Substitutions in a minibinder against a HicB family protein

The starting design is a 77-residue minibinder that sits against its target, a HicB family protein, mainly through its second helix and first strand. The structures here are computed, and the outcomes come from predictions of the interface rather than from measured affinities.

Target sequence: MRNVYPVYFTKTEKNILVEVPDFDILTEGRDMNEAIDMARDAIELKCISMEDDKEDIPDPSRITELDISSGTFAEEGETIVSFVDVDSAEYRRKIDTRTVRRNVALPSWLNYEAGYFAHCI

Starting binder sequence: QILDPGKTVHENIATLRRISDAGRMITRREAAGVVRMLRQTHGVSRNVTLDRERGVFNIEIRSRRIDEEIQVLAKPR

Folding the sequences together gives this model.
Amino acid sequence: MRNVYPVYFTKTEKNILVEVPDFDILTEGRDMNEAIDMARDAIELKCISMEDDKEDIPDPSRITELDISSGTFAEEGETIVSFVDVDSAEYRRKIDTRTVRRNVALPSWLNYEAGYFAHCI
Amino acid sequence: QILDPGKTVHENIATLRRISDAGRMITRREAAGVVRMLRQTHGVSRNVTLDRERGVFNIEIRSRRIDEEIQVLAKPR
Repeated sequence: MRNVYPVYFTKTEKNILVEVPDFDILTEGRDMNEAIDMARDAIELKCISMEDDKEDIPDPSRITELDISSGTFAEEGETIVSFVDVDSAEYRRKIDTRTVRRNVALPSWLNYEAGYFAHCI
Repeated sequence: QILDPGKTVHENIATLRRISDAGRMITRREAAGVVRMLRQTHGVSRNVTLDRERGVFNIEIRSRRIDEEIQVLAKPR
């Protein structure tokens, strides 16, 4: 899958905070180059996980559909929106070729969901 | 900073597990910093997503030998 997603980049004194609203992804970078790399990596990894779980990948939001002021980091600094290209098929070829089972340990403060976890494959 | 770049990836995963098990809340900035530090120092694939309904971060850490998913409480704004 190839696509282009809008990404919020919020400049602070020391770094650039990153949010991908279509996926609720949060990350950061020391500068814009790293922030873009972090965004791409995060989106591509999430896409692979959703494909493996048979979930629909969200379509990119149009900028006109986004409310930047409601973003997670909106109060931390000046936010701009820019676009990050992703290629999940290329990313999948770069990572482990084996199916990897995930283990999920639920801490006691999390709501009990007996059928939720196990995750077994 | 809640993780230590001088520690191994497994030691930092153990720190995240202790934070999760203790029910300690972390901020949104701290969650974003965890992802960057793990990539820069240990070179692992990782994601943090915020589950707004449950008030938790899901922290996924993946490499050839690692497949961890850790839930950590999100500090309110």

The binder's first strand pairs with a target strand, with backbone hydrogen bonds from binder Val48 to target Leu26 and from binder Leu50 to target Asp24. Its near end lies against the target helix carrying Asp41, Ala42 and Leu45. Alongside, the binder's second helix runs from target Thr72 and Phe73, across Thr27 and Glu28, to Glu34 and Met38. Each variant is made from the best design so far, the parent, and compared with it.

The first variant changes binder arginine 28 to histidine, arginine 39 to phenylalanine, valine 48 to phenylalanine and arginine 62 to valine. Arg28 rests on target Thr72 and Phe73, Arg39 lies on target Met38, Val48 pairs with target Leu26, and Arg62 has no steady partner. Set against the parent, this variant is predicted to bind far more weakly. It cannot be placed reliably on the target, so there are no new contacts to read. A bulky ring in the pairing strand is one suspect, but any of the substitutions could be responsible.

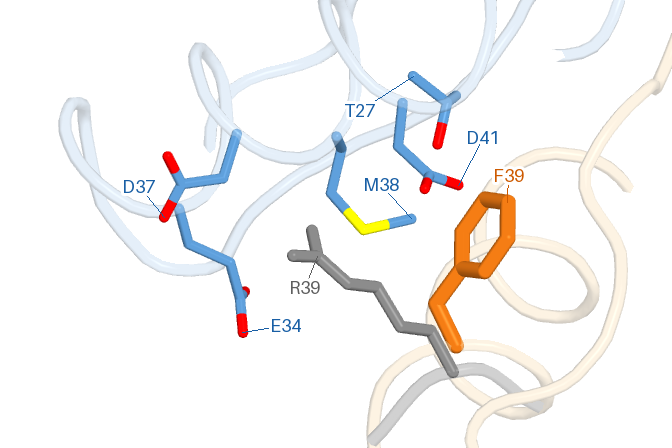
Binder arginine 39 (gray) to phenylalanine (orange), with the variant laid onto the parent's pose, near target Glu34, Met38 and Asp41 (blue). Throughout, dashed lines are the polar contacts of just the one model drawn; a bond that most other predictions lack is treated as absent in the text.

Next, binder glutamate 69, which sits in the third strand without a lasting target contact, goes to arginine. Predicted binding is better than the parent's, and this variant becomes the parent. Arg69 forms a salt bridge with target Asp53, so the gain probably comes from offering that acid an opposite charge. Elsewhere, binder Glu60 gains a hydrogen bond to target Ser49, and binder Asn47 loses its bond to the backbone of target Ala42.

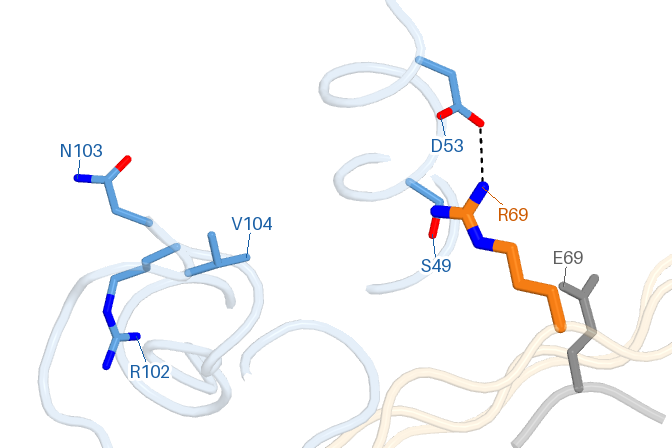
Binder glutamate 69 to arginine, with target Ser49, Asp53 and Arg102.

Binder threonine 49 to tryptophan alters a side chain in the pairing strand that nestles against target Asp24, Ile25 and Lys46. The substitution is predicted to reduce affinity sharply and is dropped. Trp49 still touches target Asp24 and Lys46 but loses Ile25. The indole is probably too large for this spot, whereas threonine is compact and, being beta-branched, well suited to a strand.

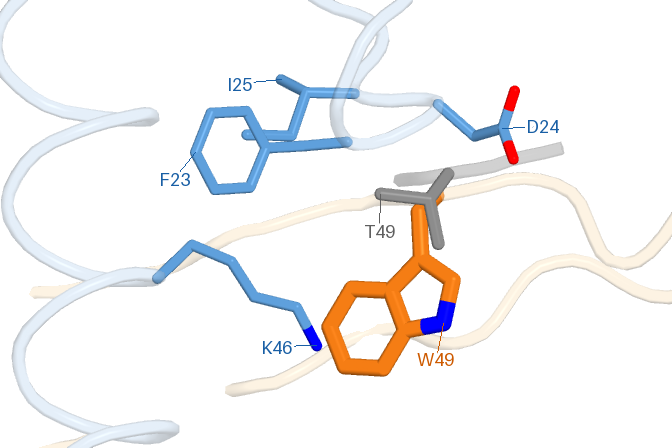
Binder threonine 49 to tryptophan, with target Asp24, Ile25 and Lys46.

In the binder helix, arginine 28 goes to proline and arginine 36 to tyrosine. Arg28 touches target Thr72, while Arg36 lies across target Glu28, Gly29, Arg30 and Glu34. The result is modelled as a tighter binder and becomes the parent. Tyr36 hydrogen bonds to target Arg30 and Glu34 and extends its packing to Met38, while binder Pro28 and Arg29 both reach target Phe73. Replacing a positive charge beside target Arg30 with a ring that can also hydrogen bond is a plausible explanation, though the proline's share cannot be separated.

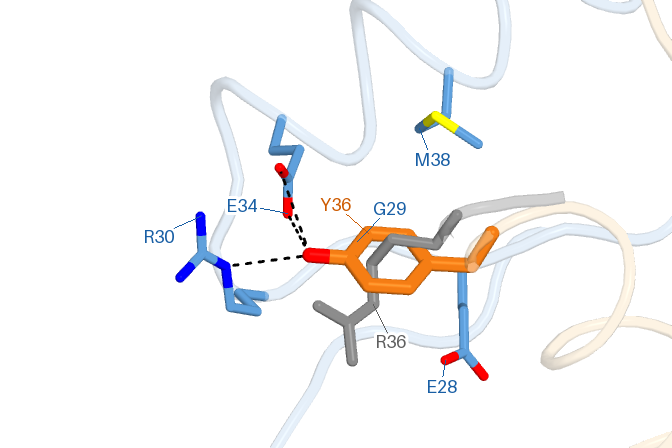
Binder arginine 36 to tyrosine, with target Glu28, Arg30, Glu34 and Met38.

Binder asparagine 47 to glutamine comes with arginine 52 to asparagine. Asn47 rests on target Ala42, and Arg52, in a loop, forms a salt bridge with target Glu19 and a hydrogen bond with Thr72. Incorporating both is expected to reduce affinity greatly, so the parent stays. Gln47 spreads onto target Leu45 and Lys46, while Asn52 holds on to nothing. The cost may lie in the lost loop contacts, in crowding at position 47, or in both.

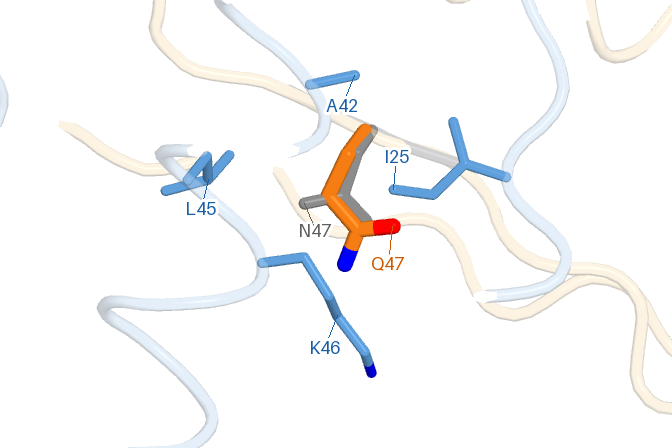
Binder asparagine 47 to glutamine, with target Ala42, Leu45 and Lys46.

Another variant takes binder arginine 29 to tyrosine, arginine 46 to lysine, arginine 62 to phenylalanine and arginine 64 to tyrosine. Arg29 lies on target Leu17 and Phe73 and forms a salt bridge with Glu76. Arg46 pairs with target Asp41, Arg62 pairs with target Asp52 while touching Leu45, and Arg64 meets target Thr99. Versus the parent, the variant is predicted to bind more weakly and is set aside. Lys46 keeps its salt bridge, but Tyr29 retains only target Leu17, Phe62 only target Leu45, and Tyr64 merely grazes the surface. Lost charge pairing probably contributes, and binder Tyr36 also gives up some contacts.

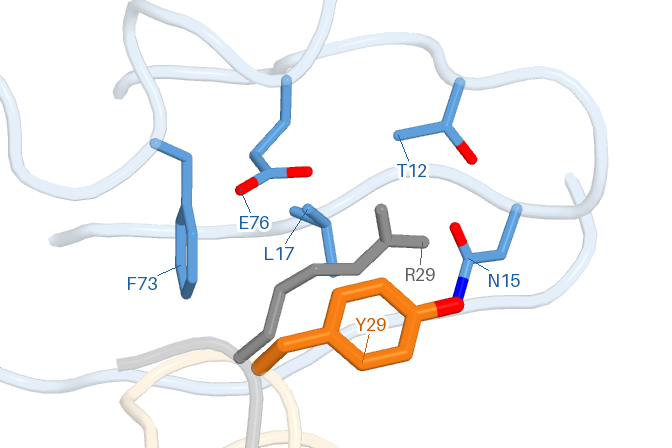
Binder arginine 29 to tyrosine, with target Leu17, Phe73 and Glu76.

Binder asparagine 47, on target Ala42, now goes to tyrosine, and binder arginine 52, which holds target Glu19 and Thr72, goes to leucine. Computed binding is worse than that of the parent, which stays. Tyr47 covers target Ala42, Leu45, Lys46 and Ser49, but Leu52 finds no partner and binder Ser45 comes off target Leu45. The wider footprint brings no net benefit, though the effects of the two substitutions are again entangled.

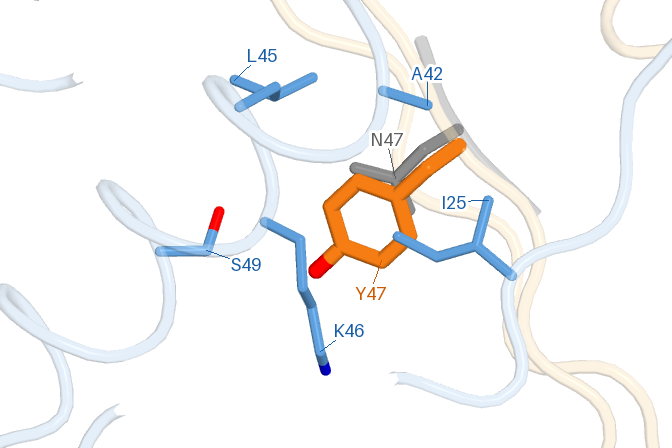
Binder asparagine 47 to tyrosine, with target Ala42, Leu45, Lys46 and Ser49.

Binder arginine 64 to glutamine changes a loop residue that leans on target Thr99. It is predicted to preserve affinity, and the parent is kept. Gln64 touches target Arg98 instead, which suggests that this peripheral contact does not depend on a positive charge.

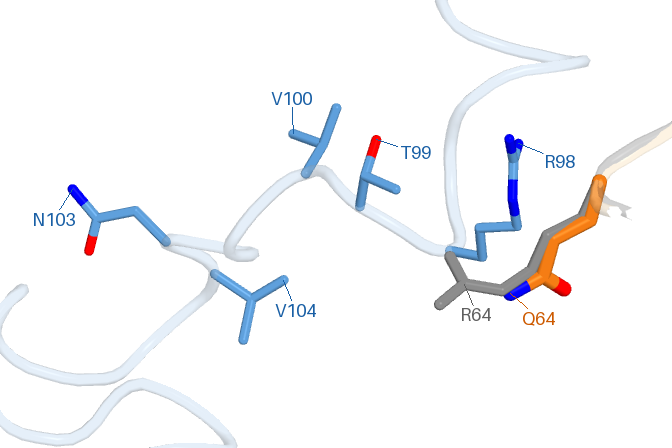
Binder arginine 64 to glutamine, with target Arg98 and Thr99.

Its neighbour, binder arginine 65, has no steady contact and goes to glutamate. The resulting binder is modelled as about as tight as the parent and is not carried forward. Glu65 forms a salt bridge with target Arg102, while binder Tyr36 loses its hydrogen bond to target Arg30. These may offset each other, or an ion pair on a loop may simply be worth little.

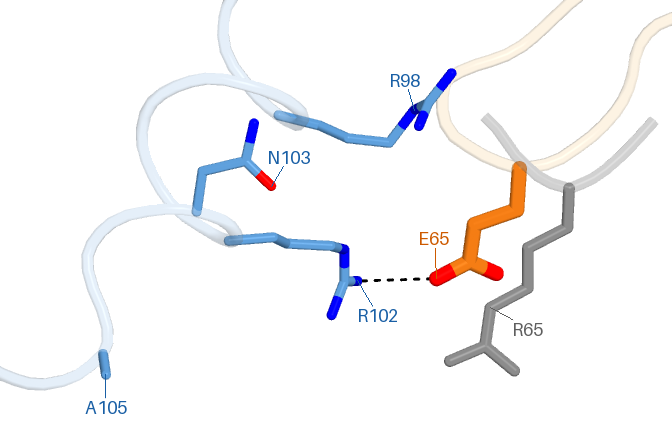
Binder arginine 65 to glutamate, with target Arg98 and Arg102.

The next variant combines binder arginine 39 to isoleucine, leucine 50 to lysine, serine 63 to proline and arginine 77 to alanine. Arg39 lies on target Met38, Leu50 pairs with the backbone of target Asp24, Ser63 has no regular partner, and Arg77 forms a salt bridge with target Glu75. Incorporating these is expected to cut affinity heavily, and none is kept. Ile39 still meets target Met38, and Lys50 keeps the backbone pairing and bonds to target Thr72. However, the bridge to target Glu75 is gone, as are the hydrogen bonds from binder Arg52 and Glu60. The lysine or proline might also strain the binder's fold, but no single cause can be isolated.

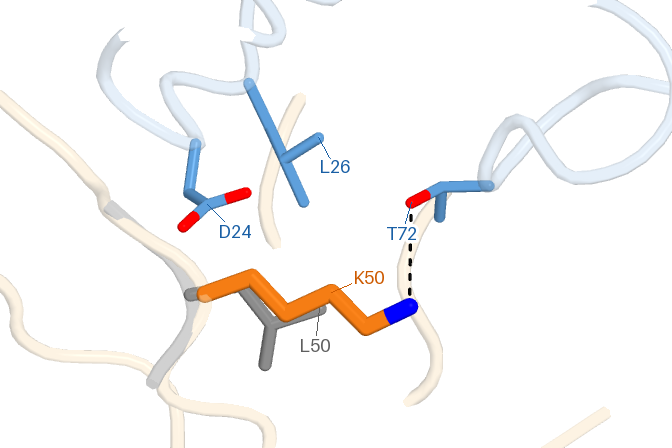
Binder leucine 50 to lysine, with target Asp24, Leu26 and Thr72.

In the second strand, binder phenylalanine 57, which sits against target Leu26, goes to methionine. Variant and parent are predicted to bind about the same, so phenylalanine stays. Met57 makes the same contact, suggesting that a sizeable hydrophobic side chain serves here without having to be aromatic.

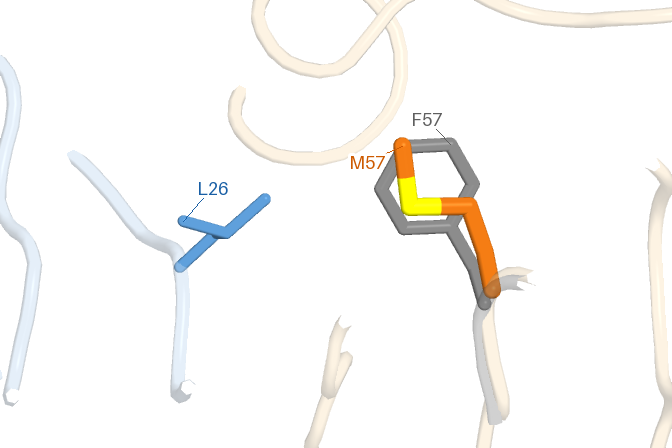
Binder phenylalanine 57 to methionine, with target Leu26.

Binder alanine 32 to glutamine falls where the helix crosses target Thr27 and Glu28. Modelled binding is far worse than the parent's, and alanine is retained. Gln32 actually adds a hydrogen bond to target Glu28 and a contact with Phe73, while binder Tyr36 slips off target Gly29. The contacts alone do not explain so large a loss, but the helix may need a small residue here to seat closely.

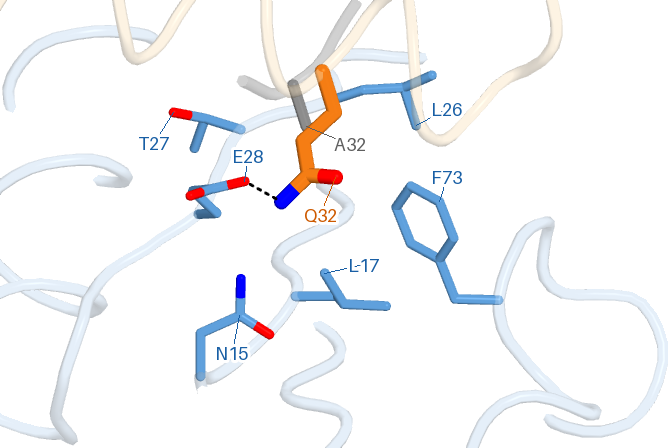
Binder alanine 32 to glutamine, with target Thr27, Glu28 and Phe73.

One turn along, binder valine 35 goes to alanine. The valine only brushes target Leu26, Thr27 and Met38. This substitution is predicted to enhance affinity greatly, giving a new parent. Ala35 settles on target Thr27, and binder Arg39, Gln40 and Asn47 gain packing against target Asp41, Met38 and Lys46 respectively, although binder Ala32 and Thr49 lose some. Trimming the side chain probably lets the helix seat better, and alanine also favors a helix more than valine does.

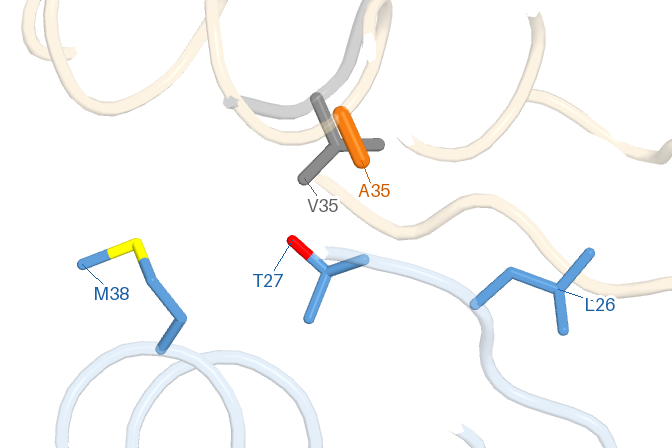
Binder valine 35 to alanine, with target Leu26, Thr27 and Met38.

Then come binder proline 28 to alanine, arginine 46 to valine, asparagine 47 to alanine and arginine 69 to lysine. Pro28 rests on target Thr72 and Phe73, and Arg46 bonds to target Thr27 and Asp41. Asn47 bonds to the backbone of target Ala42 and touches Lys46, and Arg69 pairs with target Asp53. The result is computed to be a tighter binder and takes over as parent. Ala28 keeps target Phe73, Val46 only skims the target helix, Ala47 fits against target Ala42 and Leu45, and Lys69 preserves the salt bridge. Binder Ser45 now hydrogen bonds to target Asp41. Smaller side chains may let the strand fit well enough to outweigh the lost polar contacts, but the credit belongs to the group.

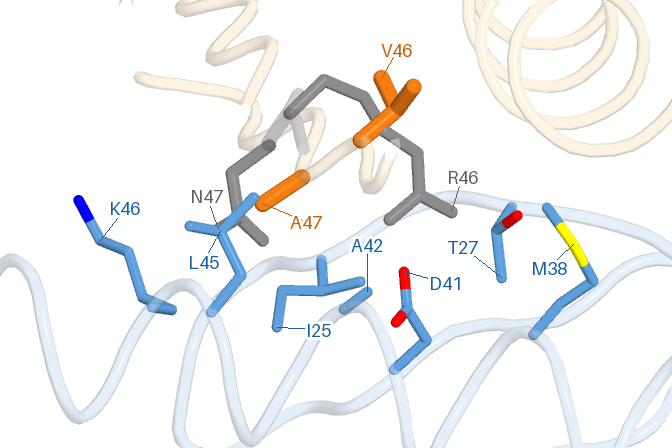
Binder asparagine 47 to alanine and arginine 46 to valine, with target Thr27, Asp41, Ala42 and Leu45.

Binder glycine 33, a helix residue in glancing contact with target Glu28, goes to lysine. Incorporating it is expected to leave affinity essentially unaltered, and the parent stands. Lys33 likewise only grazes that glutamate and forms no salt bridge, so being near an opposite charge seems not to be enough.

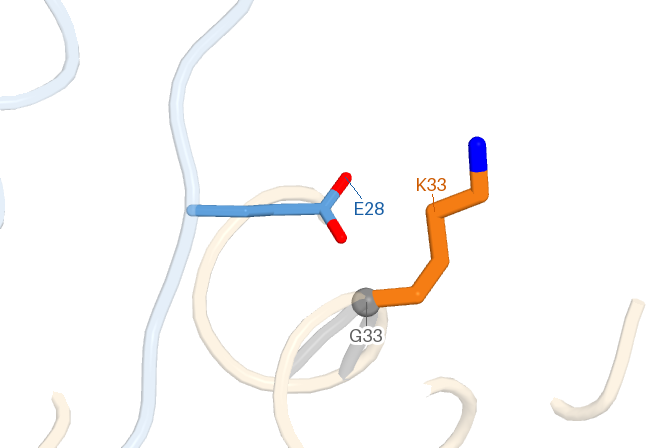
Binder glycine 33 to lysine, with the parent laid onto the variant's pose, beside target Glu28.

Binder arginine 52 now goes to serine on its own. In this parent it hydrogen bonds to target Thr72 but no longer pairs with Glu19. The two designs are predicted to bind about equally, and arginine stays. Ser52 has no steady contact, so the bond to target Thr72 appears dispensable. That hints that bulk at position 47 hurt the earlier paired variants, although those also gave up the salt bridge to target Glu19.

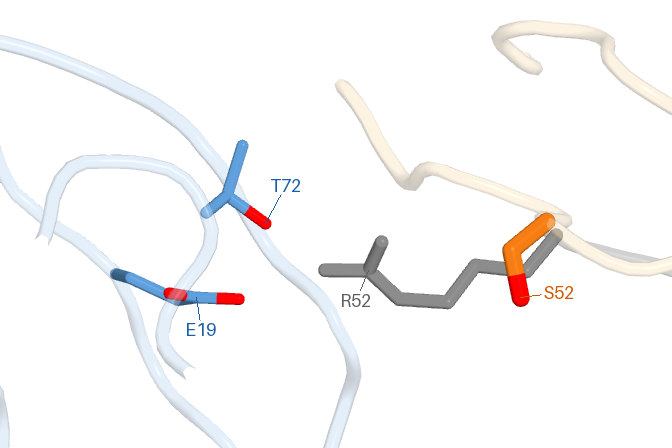
Binder arginine 52 to serine, with target Glu19 and Thr72.

Binder glutamate 60 to lysine is paired with arginine 64 to asparagine. Glu60 lies on target Leu45 and bonds to Ser49, while Arg64 now rests on target Ile95 and Thr97. Predicted binding is on par with that of the parent, which is kept. Lys60 retains the packing without the hydrogen bond, and Asn64 makes only faint contact, so neither lost interaction seems essential.

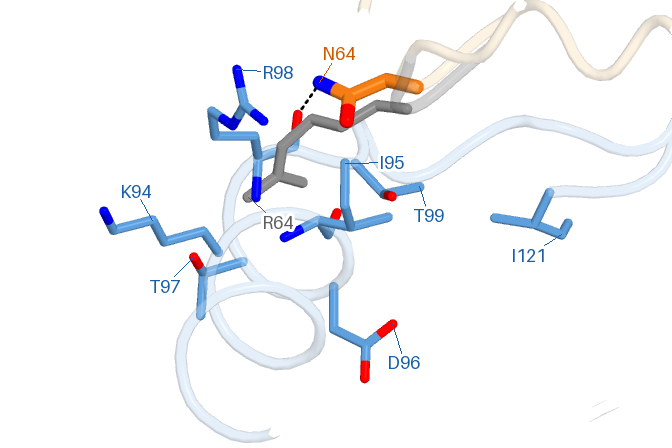
Binder arginine 64 to asparagine, with target Ile95, Thr97, Arg98 and Thr99.

Binder alanine 35 to arginine comes with arginine 52 to tyrosine. In this parent Ala35 lightly touches target Leu26, Thr27 and Met38, and Arg52 bonds to target Thr72. The pair is predicted to reduce affinity and is not adopted. Arg35 hydrogen bonds to target Thr27 and the Met38 backbone and forms a salt bridge with Asp41, while Tyr52 bonds to target Glu19 and Thr72. Yet the binder shifts on the target, and its Ser45 loses target Asp41. Making room for the arginine may displace the helix, which would fit the preference for alanine over valine, though the tyrosine could contribute.

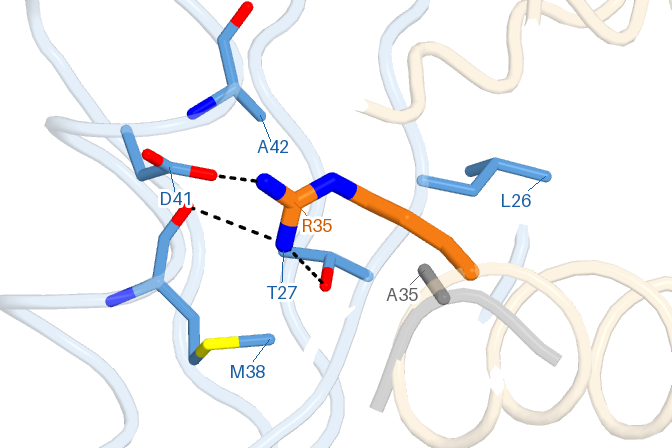
Binder alanine 35 to arginine, with target Thr27, Met38, Asp41 and Ala42.

The best design overall therefore differs from the start by binder Ala28, Ala35, Tyr36, Val46, Ala47 and Lys69. It is predicted to bind far better than the starting design, and its interface is modelled with confidence.

Final binder sequence: QILDPGKTVHENIATLRRISDAGRMITAREAAGVAYMLRQTHGVSVAVTLDRERGVFNIEIRSRRIDEKIQVLAKPR

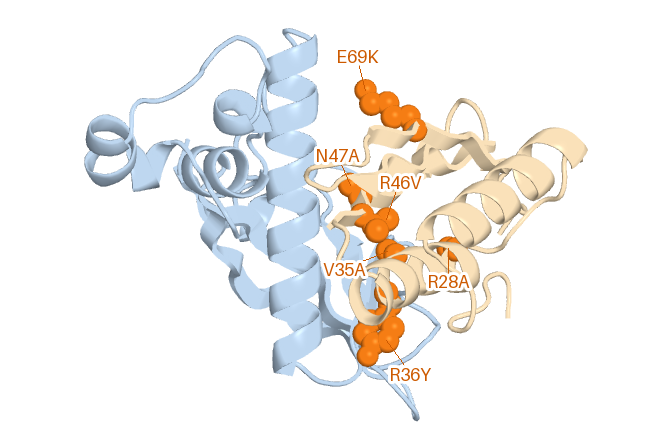
The whole final complex, with the target pale blue, the binder pale orange and the side chains that differ from the start as orange spheres.

Against this target, the predictions favor a binder that pairs its backbone at positions 48 and 50 with target Leu26 and Asp24 and lays a helix closely over Thr27. The clearest preferences are for compact binder side chains: alanine at 32 and 35, and threonine over tryptophan at 49. A positive charge at binder position 69, facing target Asp53, is also favored, and either phenylalanine or methionine at 57 can cover target Leu26. Grouped substitutions give less direct support to tyrosine at 36 beside target Arg30 and Glu34, to valine and alanine at 46 and 47, and to keeping arginine at 29 opposite target Glu76.

Binder positions 33, 60, 64 and 65 tolerate the changes seen in the neutral variants, as does 52 once its salt bridge is absent, but they offer no predicted gain. The thing to avoid is bulk where the helix and strand lie closest to the target, since a longer side chain there can add contacts of its own and still lower the predicted affinity.